The target was a type II toxin-antitoxin system RelE/ParE family toxin from Inhella sp.

Target sequence: MSSAQGGFQVSYTRQAQDDLLRLYDFLLARARHSEDLARAQEVIDQLREHVERRLSQTPHLYRHPLGNPHLRELVVAAPGAGYVALYDITDSRKVTVIAVRHQLEDDYL

Starting minibinder sequence: RRLSADEIALVEFKVAQLERAKARFGELRASGPSPDVLAEIEREFVEAHVRKHALPELRRLLAAQ

Predicted complex (target, then binder):
Amino acid sequence: MSSAQGGFQVSYTRQAQDDLLRLYDFLLARARHSEDLARAQEVIDQLREHVERRLSQTPHLYRHPLGNPHLRELVVAAPGAGYVALYDITDSRKVTVIAVRHQLEDDYL
Amino acid sequence: RRLSADEIALVEFKVAQLERAKARFGELRASGPSPDVLAEIEREFVEAHVRKHALPELRRLLAAQ
């Protein structure tokens, strides 16, 4: 649900969705028990929720990565992990998430 | 009832996510974690969320598009 004052619609590219599944696969590969499976799902769900909440409300708040003035990054801190979402403000009411990576990864795919 | 492109993408993502969880749960069961009450709870959790209650509903929703 967007904020009452001009929330942005947040969409994901195919690449961003594939990135989220790759990050999920990474968490699943480390799972030993069903609690780990539930936790993996929770991490990805909370990541999506955080990204959508922040970018629907204040997408202009976050800054461009070095050397690219048209794209922006949102850092999401999570217990034991950090994630980065690369996005573009597509128009006055729309934000598109282009890629997502683990904070320790060198680059987007 | 018609879903937007973003809603379809979300449902497709959830299907993919649940399919991966189901596969990983199957691997864990096959590798032989300690069988006991915890193992039964593990099985029921994934079964309830992956097979019986979420994935079939999501697939039905996509098929109606």

All structures and effects on binding described here were computed predictions, not measurements.

The first design carried A9M/R20Y. In the binder's first helix, Ala9 had grazed target Gln17, while Arg20 had rested on target Leu21 and Tyr24 and formed a salt bridge with Asp25. According to the prediction, the pair made the binder worse at holding the target. Met9 reached target Thr13, Arg14 and Gln17, and Tyr20 kept the arginine's neighbours, so the lost charge pairing may have outweighed the added packing.

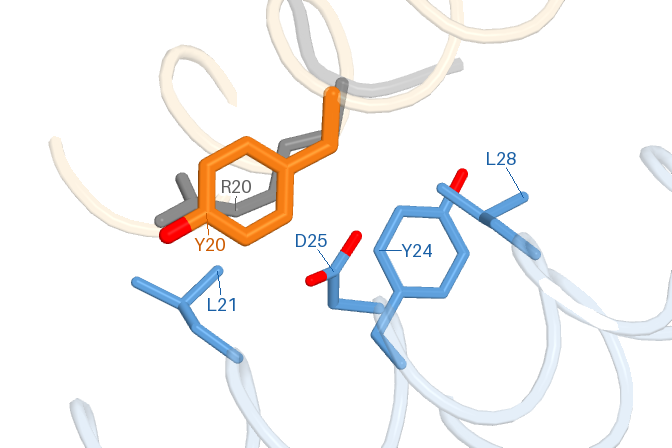
R20Y beside target Leu21, Tyr24 and Asp25, with the old side chain gray, the new one orange and target residues blue. Dashes in these pictures mark polar contacts in a single prediction; the text goes by what most predictions agree on, which may be fewer bonds.

R24Y/E42Q changed binder Arg24, which had hydrogen-bonded to the backbone of target Leu28 and Ala31, and Glu42, a second-helix residue without lasting contact. Following these mutations, the modelled complex showed severely impaired binding. No reliable pose emerged, perhaps because tyrosine cannot reproduce arginine's spread of hydrogen-bond donors.

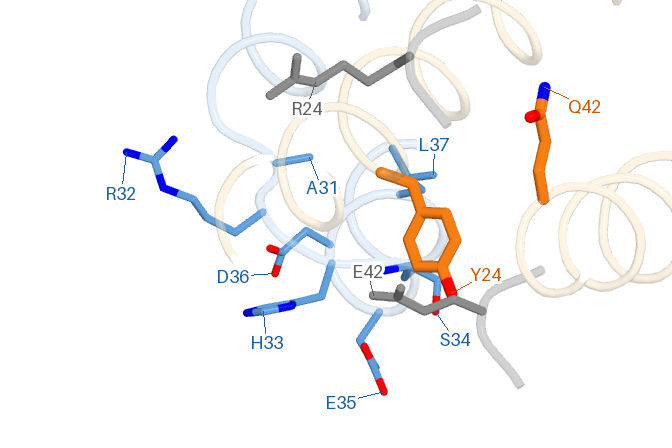
R24Y/E42Q overlaid on the earlier pose, near target Ala31 to Leu37.

In F13L/L18Y/E42D/F45Y, binder Phe13 had sat among target Gln17, Leu20, Leu21, Ile44 and Arg48. Binder Leu18 had brushed target Gln41, and the other positions had no steady partner. The set appeared highly detrimental to predicted binding. The binder's placement became uncertain, possibly because leucine underfilled the ring's largely hydrophobic site.

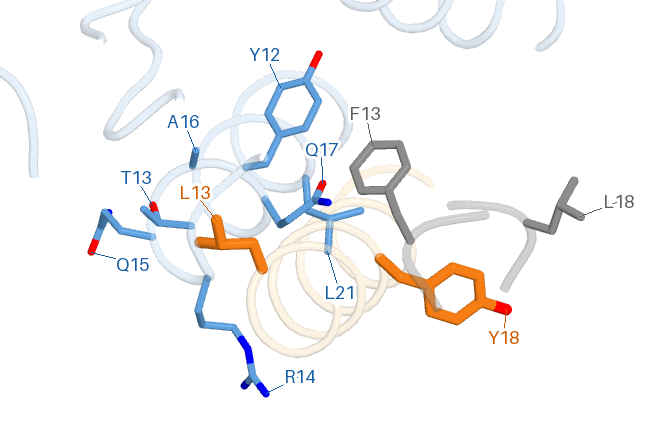
F13L/L18Y overlaid on the earlier pose, near target Arg14, Gln17 and Leu21.

L10F/Q17H/R20S/A21K replaced the binder's salt-bridging Arg20 and its Gln17, which had leaned on target Tyr24. Binder Leu10 had skimmed target Arg48, and Ala21 target Tyr24 and Leu28. The prediction made this binder far worse at holding the target. Without a dependable pose, the lost salt bridge and crowding by Lys21 were only plausible causes.

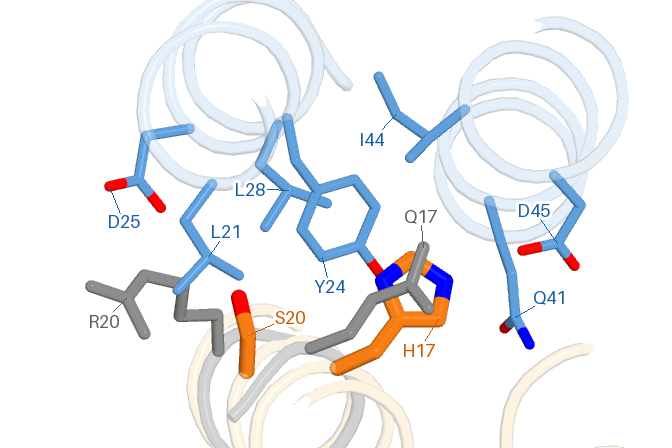
Q17H/R20S overlaid on the earlier pose, near target Tyr24, Asp25 and Gln41.

L28F/H49F altered binder Leu28, which had touched target Arg32 and Leu37, and His49, which had no steady contact. The computed complex showed improved binding, making this the best design so far. Phe28 spread over target Ala31 to Ser34 and Leu37, while binder Phe49 and Phe45 met target Gln41. Either wider loop coverage or recruitment of the second helix could have explained the gain.

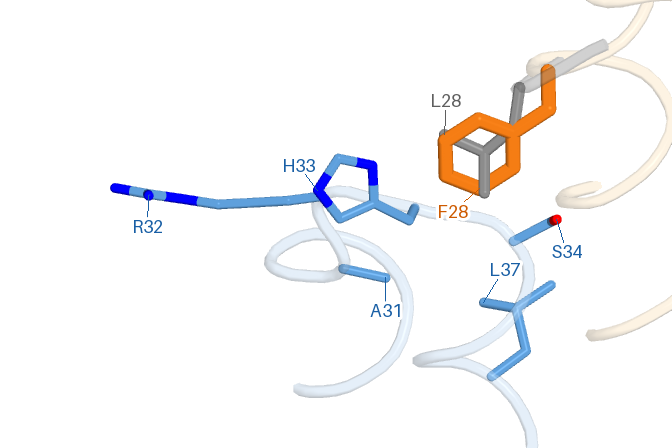
L28F beside target Ala31 to Ser34 and Leu37.

On that background, Q17Y/K52Y replaced binder Gln17, which had touched target Tyr24 and hydrogen-bonded to Gln41, and Lys52, the salt-bridge partner of target Asp45. The pair appeared strongly detrimental to modelled binding. No clear pose remained, which could have reflected the lost charge or a poorly accommodated tyrosine hydroxyl.

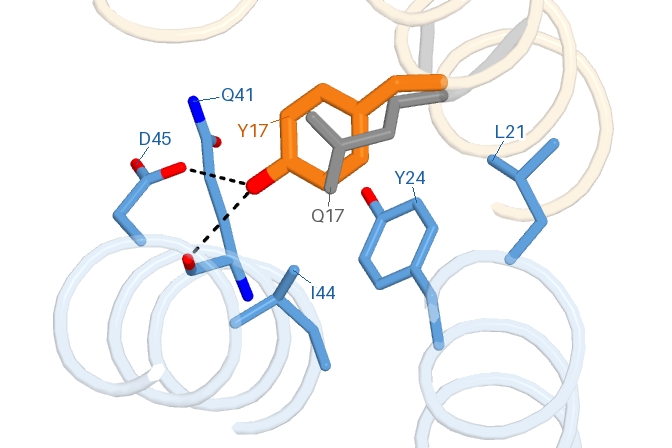
Q17Y beside target Tyr24, Gln41 and Asp45.

F25Q/F28Q exchanged binder rings that had both lain against target Ser34 and Leu37, with Phe28 also covering the adjoining loop. According to the prediction, the binder became much worse at holding the target. It could not be placed reliably, suggesting that polar amides were poor cover for target Leu37.

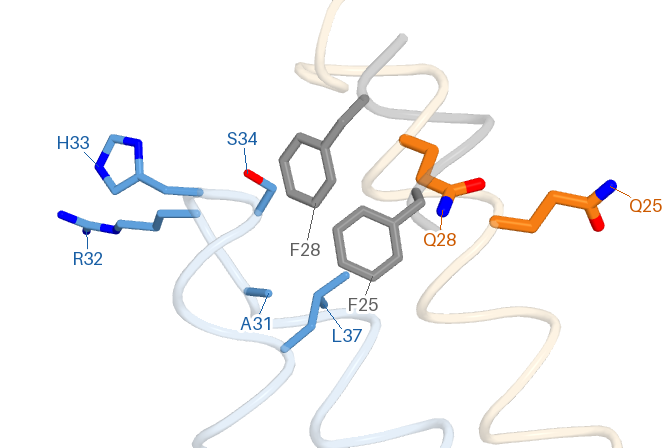
F25Q/F28Q overlaid on the earlier pose, near target Arg32, Ser34 and Leu37.

F13A/F28A changed binder Phe13, from the patch around target Leu20, Leu21 and Ile44, and Phe28, from the loop around target Arg32. Afterwards the complex showed greatly impaired predicted binding. The pose was unresolved, probably because methyl groups offered too little hydrophobic surface, though the mutations were not tested separately.

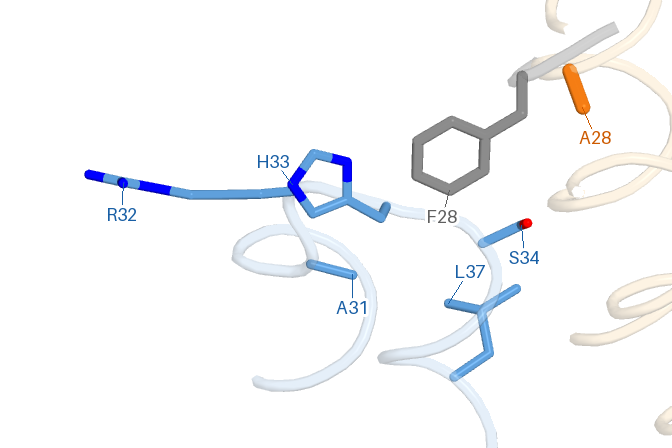
F28A overlaid on the earlier pose, near target Arg32, His33 and Leu37.

L10I/E12Q/F13I/L38W again changed binder Phe13, along with Leu10, Glu12 and Leu38, which had lightly touched target Arg48, Arg14 and Ser34 respectively. The combination appeared very detrimental to computed binding. No trustworthy pose resulted. Isoleucine is hydrophobic, but its branched shape may have been a poor substitute for a flat ring.

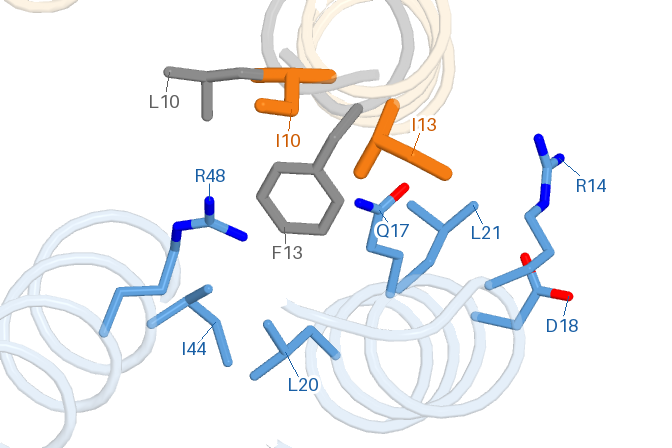
L10I/F13I beside target Leu20, Leu21, Ile44 and Arg48.

Q17A/R24V replaced binder Gln17, hydrogen-bonded to target Gln41, and Arg24, bonded to the backbone of target Leu28, Ala29 and Ala31. The binder was predicted to hold the target far less well. Neither new side chain can form hydrogen bonds, which may explain why no definite pose was found.

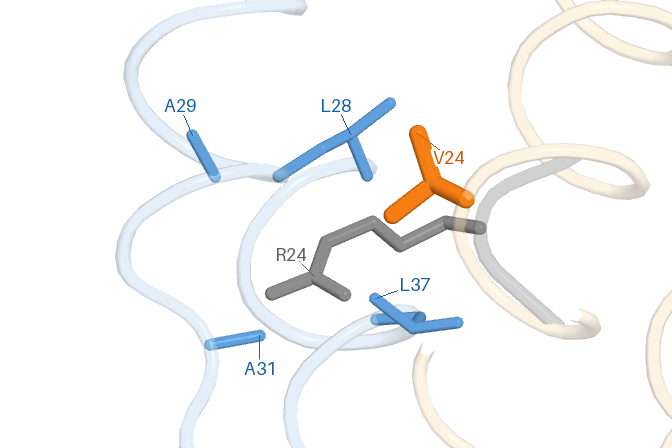
R24V overlaid on the earlier pose, near target Leu28, Ala29 and Ala31.

A9S/Q17E/A21Q/F28A altered the binder's marginally contacting Ala9 and Ala21, its Gln17 beside target Tyr24 and Gln41, and its loop-covering Phe28. Following these mutations, the modelled complex showed sharply impaired binding. Its arrangement was uncertain, and both reduced loop packing and added polarity near target Tyr24 might have contributed.

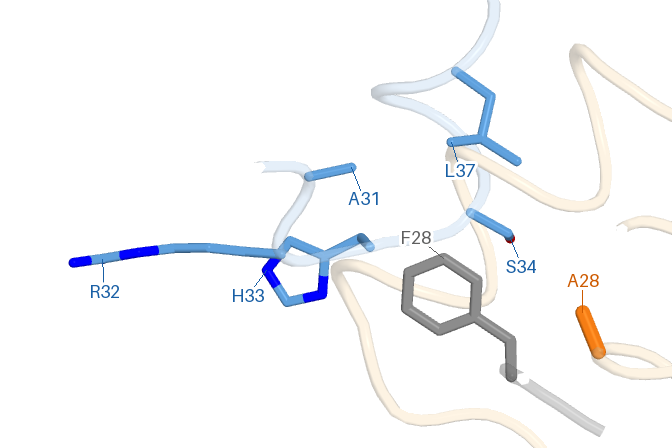
F28A overlaid on the earlier pose, near target Ala31 to Ser34.

R24H/F28L changed the binder's backbone-bonding Arg24 and its Phe28, both of which had engaged the target loop at Ala31. The pair appeared detrimental to predicted binding. His24 still bonded to the backbone of target Leu28, but not Ala29 or Ala31. Binder Leu28 made no lasting contact, and Phe45 left target Ala38. Histidine's shorter reach probably loosened this end of the interface.

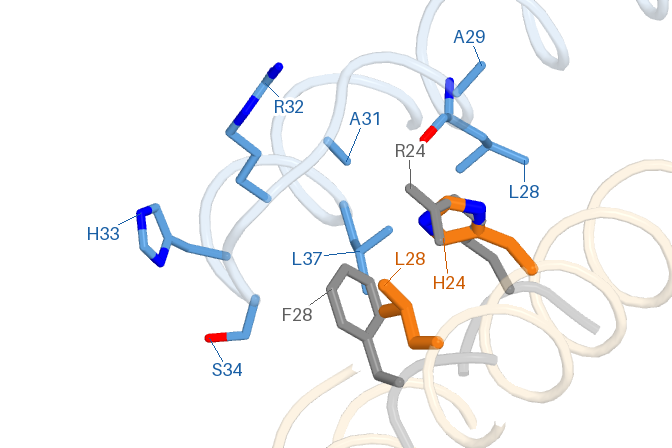
R24H/F28L beside target Leu28, Ala31, Arg32 and Leu37.

Q17F/I41S replaced binder Gln17, against target Tyr24 and Gln41, and Ile41, which had grazed target Ser34. According to the prediction, the binder became better at holding the target, and this became the best design so far. Phe17 nestled among target Leu20, Leu21, Tyr24 and Ile44, while Ser41 stayed peripheral. Hydrophobic burial plausibly outweighed the losses, which included hydrogen bonds to target Gln9, Ala29 and Gln41.

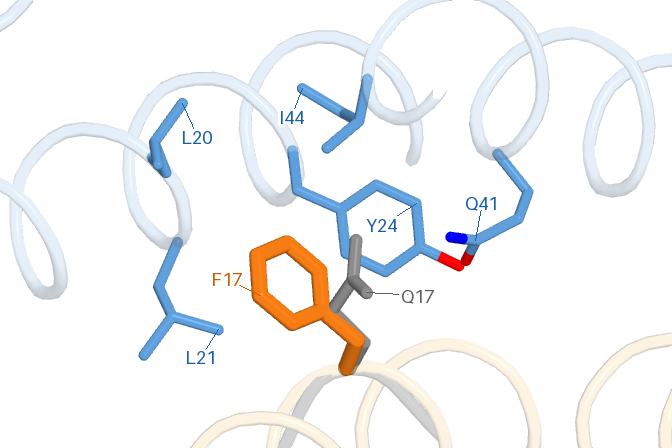
Q17F beside target Leu20, Leu21, Tyr24 and Ile44.

F17Q/F28L restored the starting residues where binder Phe17 had filled that patch and Phe28 had covered the target loop. The computed complex showed impaired binding. Binder Gln17 regained its bond to target Gln41 but missed the leucines, binder Leu28 covered less of the loop, and Phe45 lost target Ala38 and Gln41. Poorer filling of the hydrophobic patch was a likely cause.

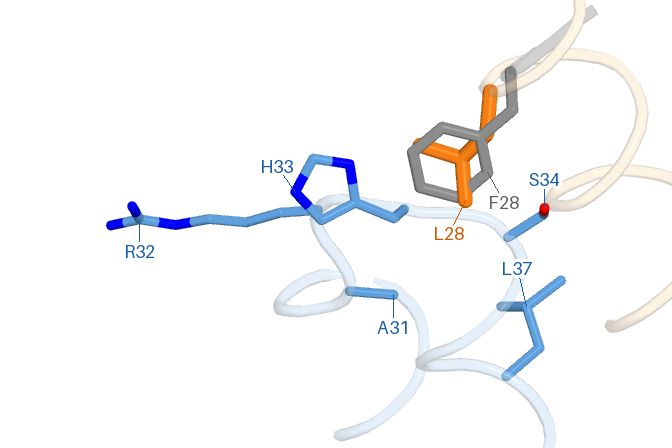
F28L beside target Arg32, His33 and Leu37.

In K14R/R24Q/L38H/F45W, binder Arg24 had bonded to the target backbone and Phe45 had rested on target Leu37, Ala38 and Gln41. Binder Lys14 and Leu38 had made little or no contact. The set appeared severely detrimental to modelled binding. No reliable pose was obtained; glutamine may have been too short, or tryptophan too bulky.

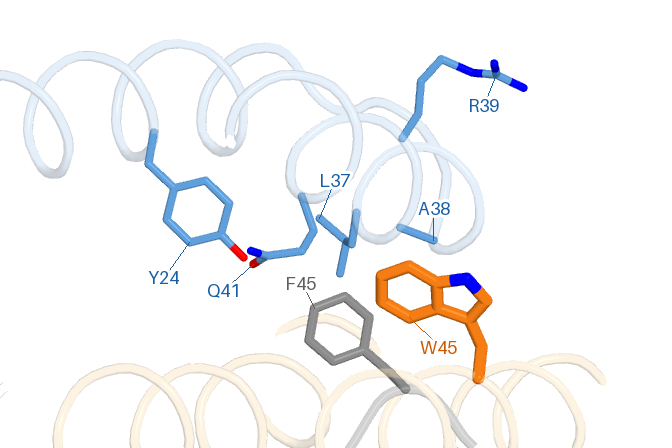
F45W overlaid on the earlier pose, near target Leu37, Ala38 and Gln41.

L10Y/V11F/K14T/F28L changed binder Leu10, Val11 and Lys14, none then in steady contact, and the loop-covering Phe28. The binder was predicted to hold the target better, and all of these mutations were carried forward. Tyr10 hydrogen-bonded to target Arg48, which binder Phe13 also touched again. Phe11 and Thr14 found no steady partner, and binder Leu28 retained target Arg32 and Leu37. The gain may have arisen around target Arg48, although no mutation was isolated.

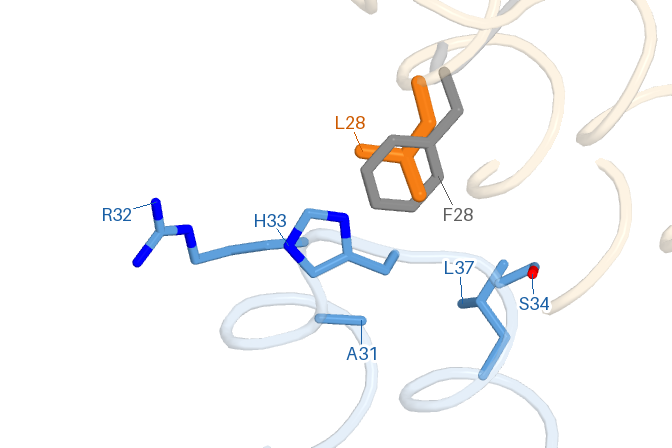
F28L beside target Ala31 to Ser34 and Leu37.

R24M/F25D replaced the binder's backbone-bonding Arg24 and its Phe25, which had lain on target Ser34 and Leu37. Following the pair, the complex showed far weaker predicted binding. The pose was undetermined. Methionine lacks side-chain hydrogen-bond donors, and aspartate would likely be costly to bury against leucine.

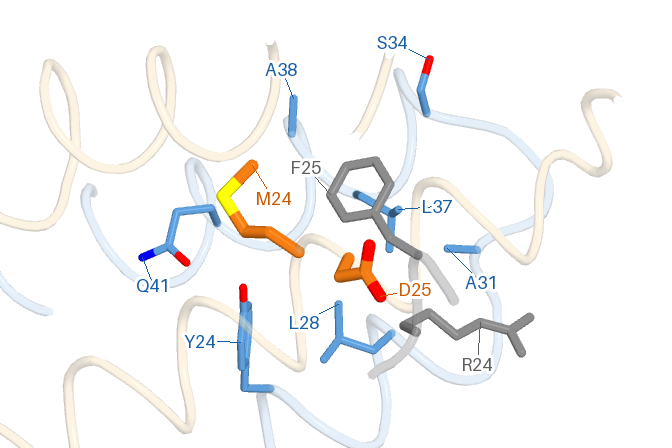
R24M/F25D overlaid on the earlier pose, near target Leu28, Ser34 and Leu37.

R24M/F49E combined the same Arg24 mutation with one at binder Phe49, which had packed against target Gln41. It appeared highly detrimental to computed binding. Again the binder had no clear placement, consistent with a need for arginine's hydrogen bonds, though Glu49 could also have contributed.

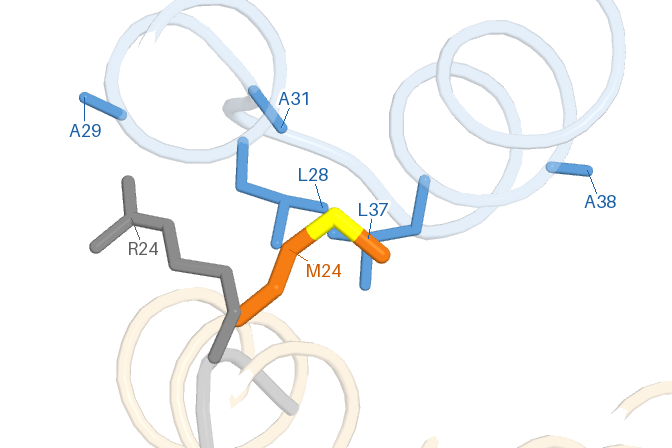
R24M overlaid on the earlier pose, near target Leu28, Ala31 and Leu37.

F13L/A21G/L28P/K52L changed binder Phe13 on the hydrophobic patch, Ala21 on target Tyr24, Leu28 on target Arg32 and Leu37, and Lys52, salt-bridged to target Asp45 and Glu49. According to the prediction, the binder became far worse at holding the target. No dependable pose remained. Glycine and proline may have destabilised the first helix, compounding the loss of the ring and the charge.

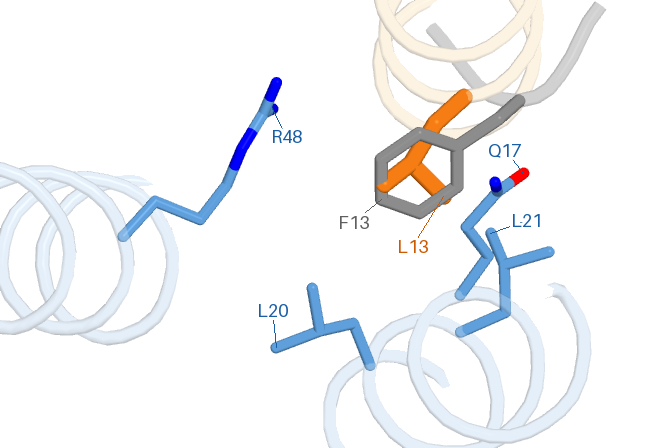
F13L beside target Gln17, Leu20, Leu21 and Arg48.

The best design overall carried L10Y/V11F/K14T/Q17F/I41S/H49F, with binder position 28 back at leucine. It was predicted to bind far better than the start, with a confidently modelled interface.

Final sequence: RRLSADEIAYFEFTVAFLERAKARFGELRASGPSPDVLAESEREFVEAFVRKHALPELRRLLAAQ

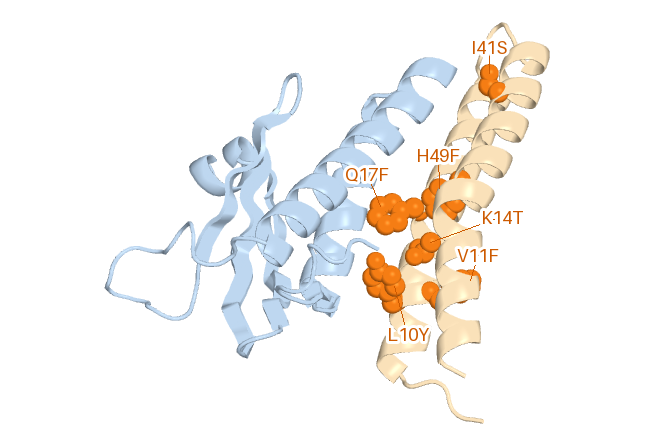
The final complex, with the target pale blue, the binder pale orange and side chains that differ from the start as orange spheres.

For this target, the predictions favored a first helix with phenylalanines at binder positions 13 and 17, covering the patch formed by target Leu20, Leu21, Tyr24 and Ile44. Long polar side chains flanked them: binder Tyr10 reached target Arg48, Arg20 paired with target Asp25, and Arg24 bonded to the backbone of target Leu28 and Ala31. Target Leu37 was best covered by hydrophobic residues at binder positions 25 and 28, the latter accepting leucine or phenylalanine. On the second helix, the favored design set Phe45 and Phe49 against target Gln41, Ser41 against target Ser34, and Lys52 and His53 by target Asp45, with the lysine also pairing with target Glu49.

The predictions disfavored designs that gave binder position 13 an aliphatic residue, replaced Arg20, Arg24 or Lys52, made Phe25 or Phe49 polar, or put helix breakers in the first helix. Because every design combined mutations, these preferences for individual positions remained inferences.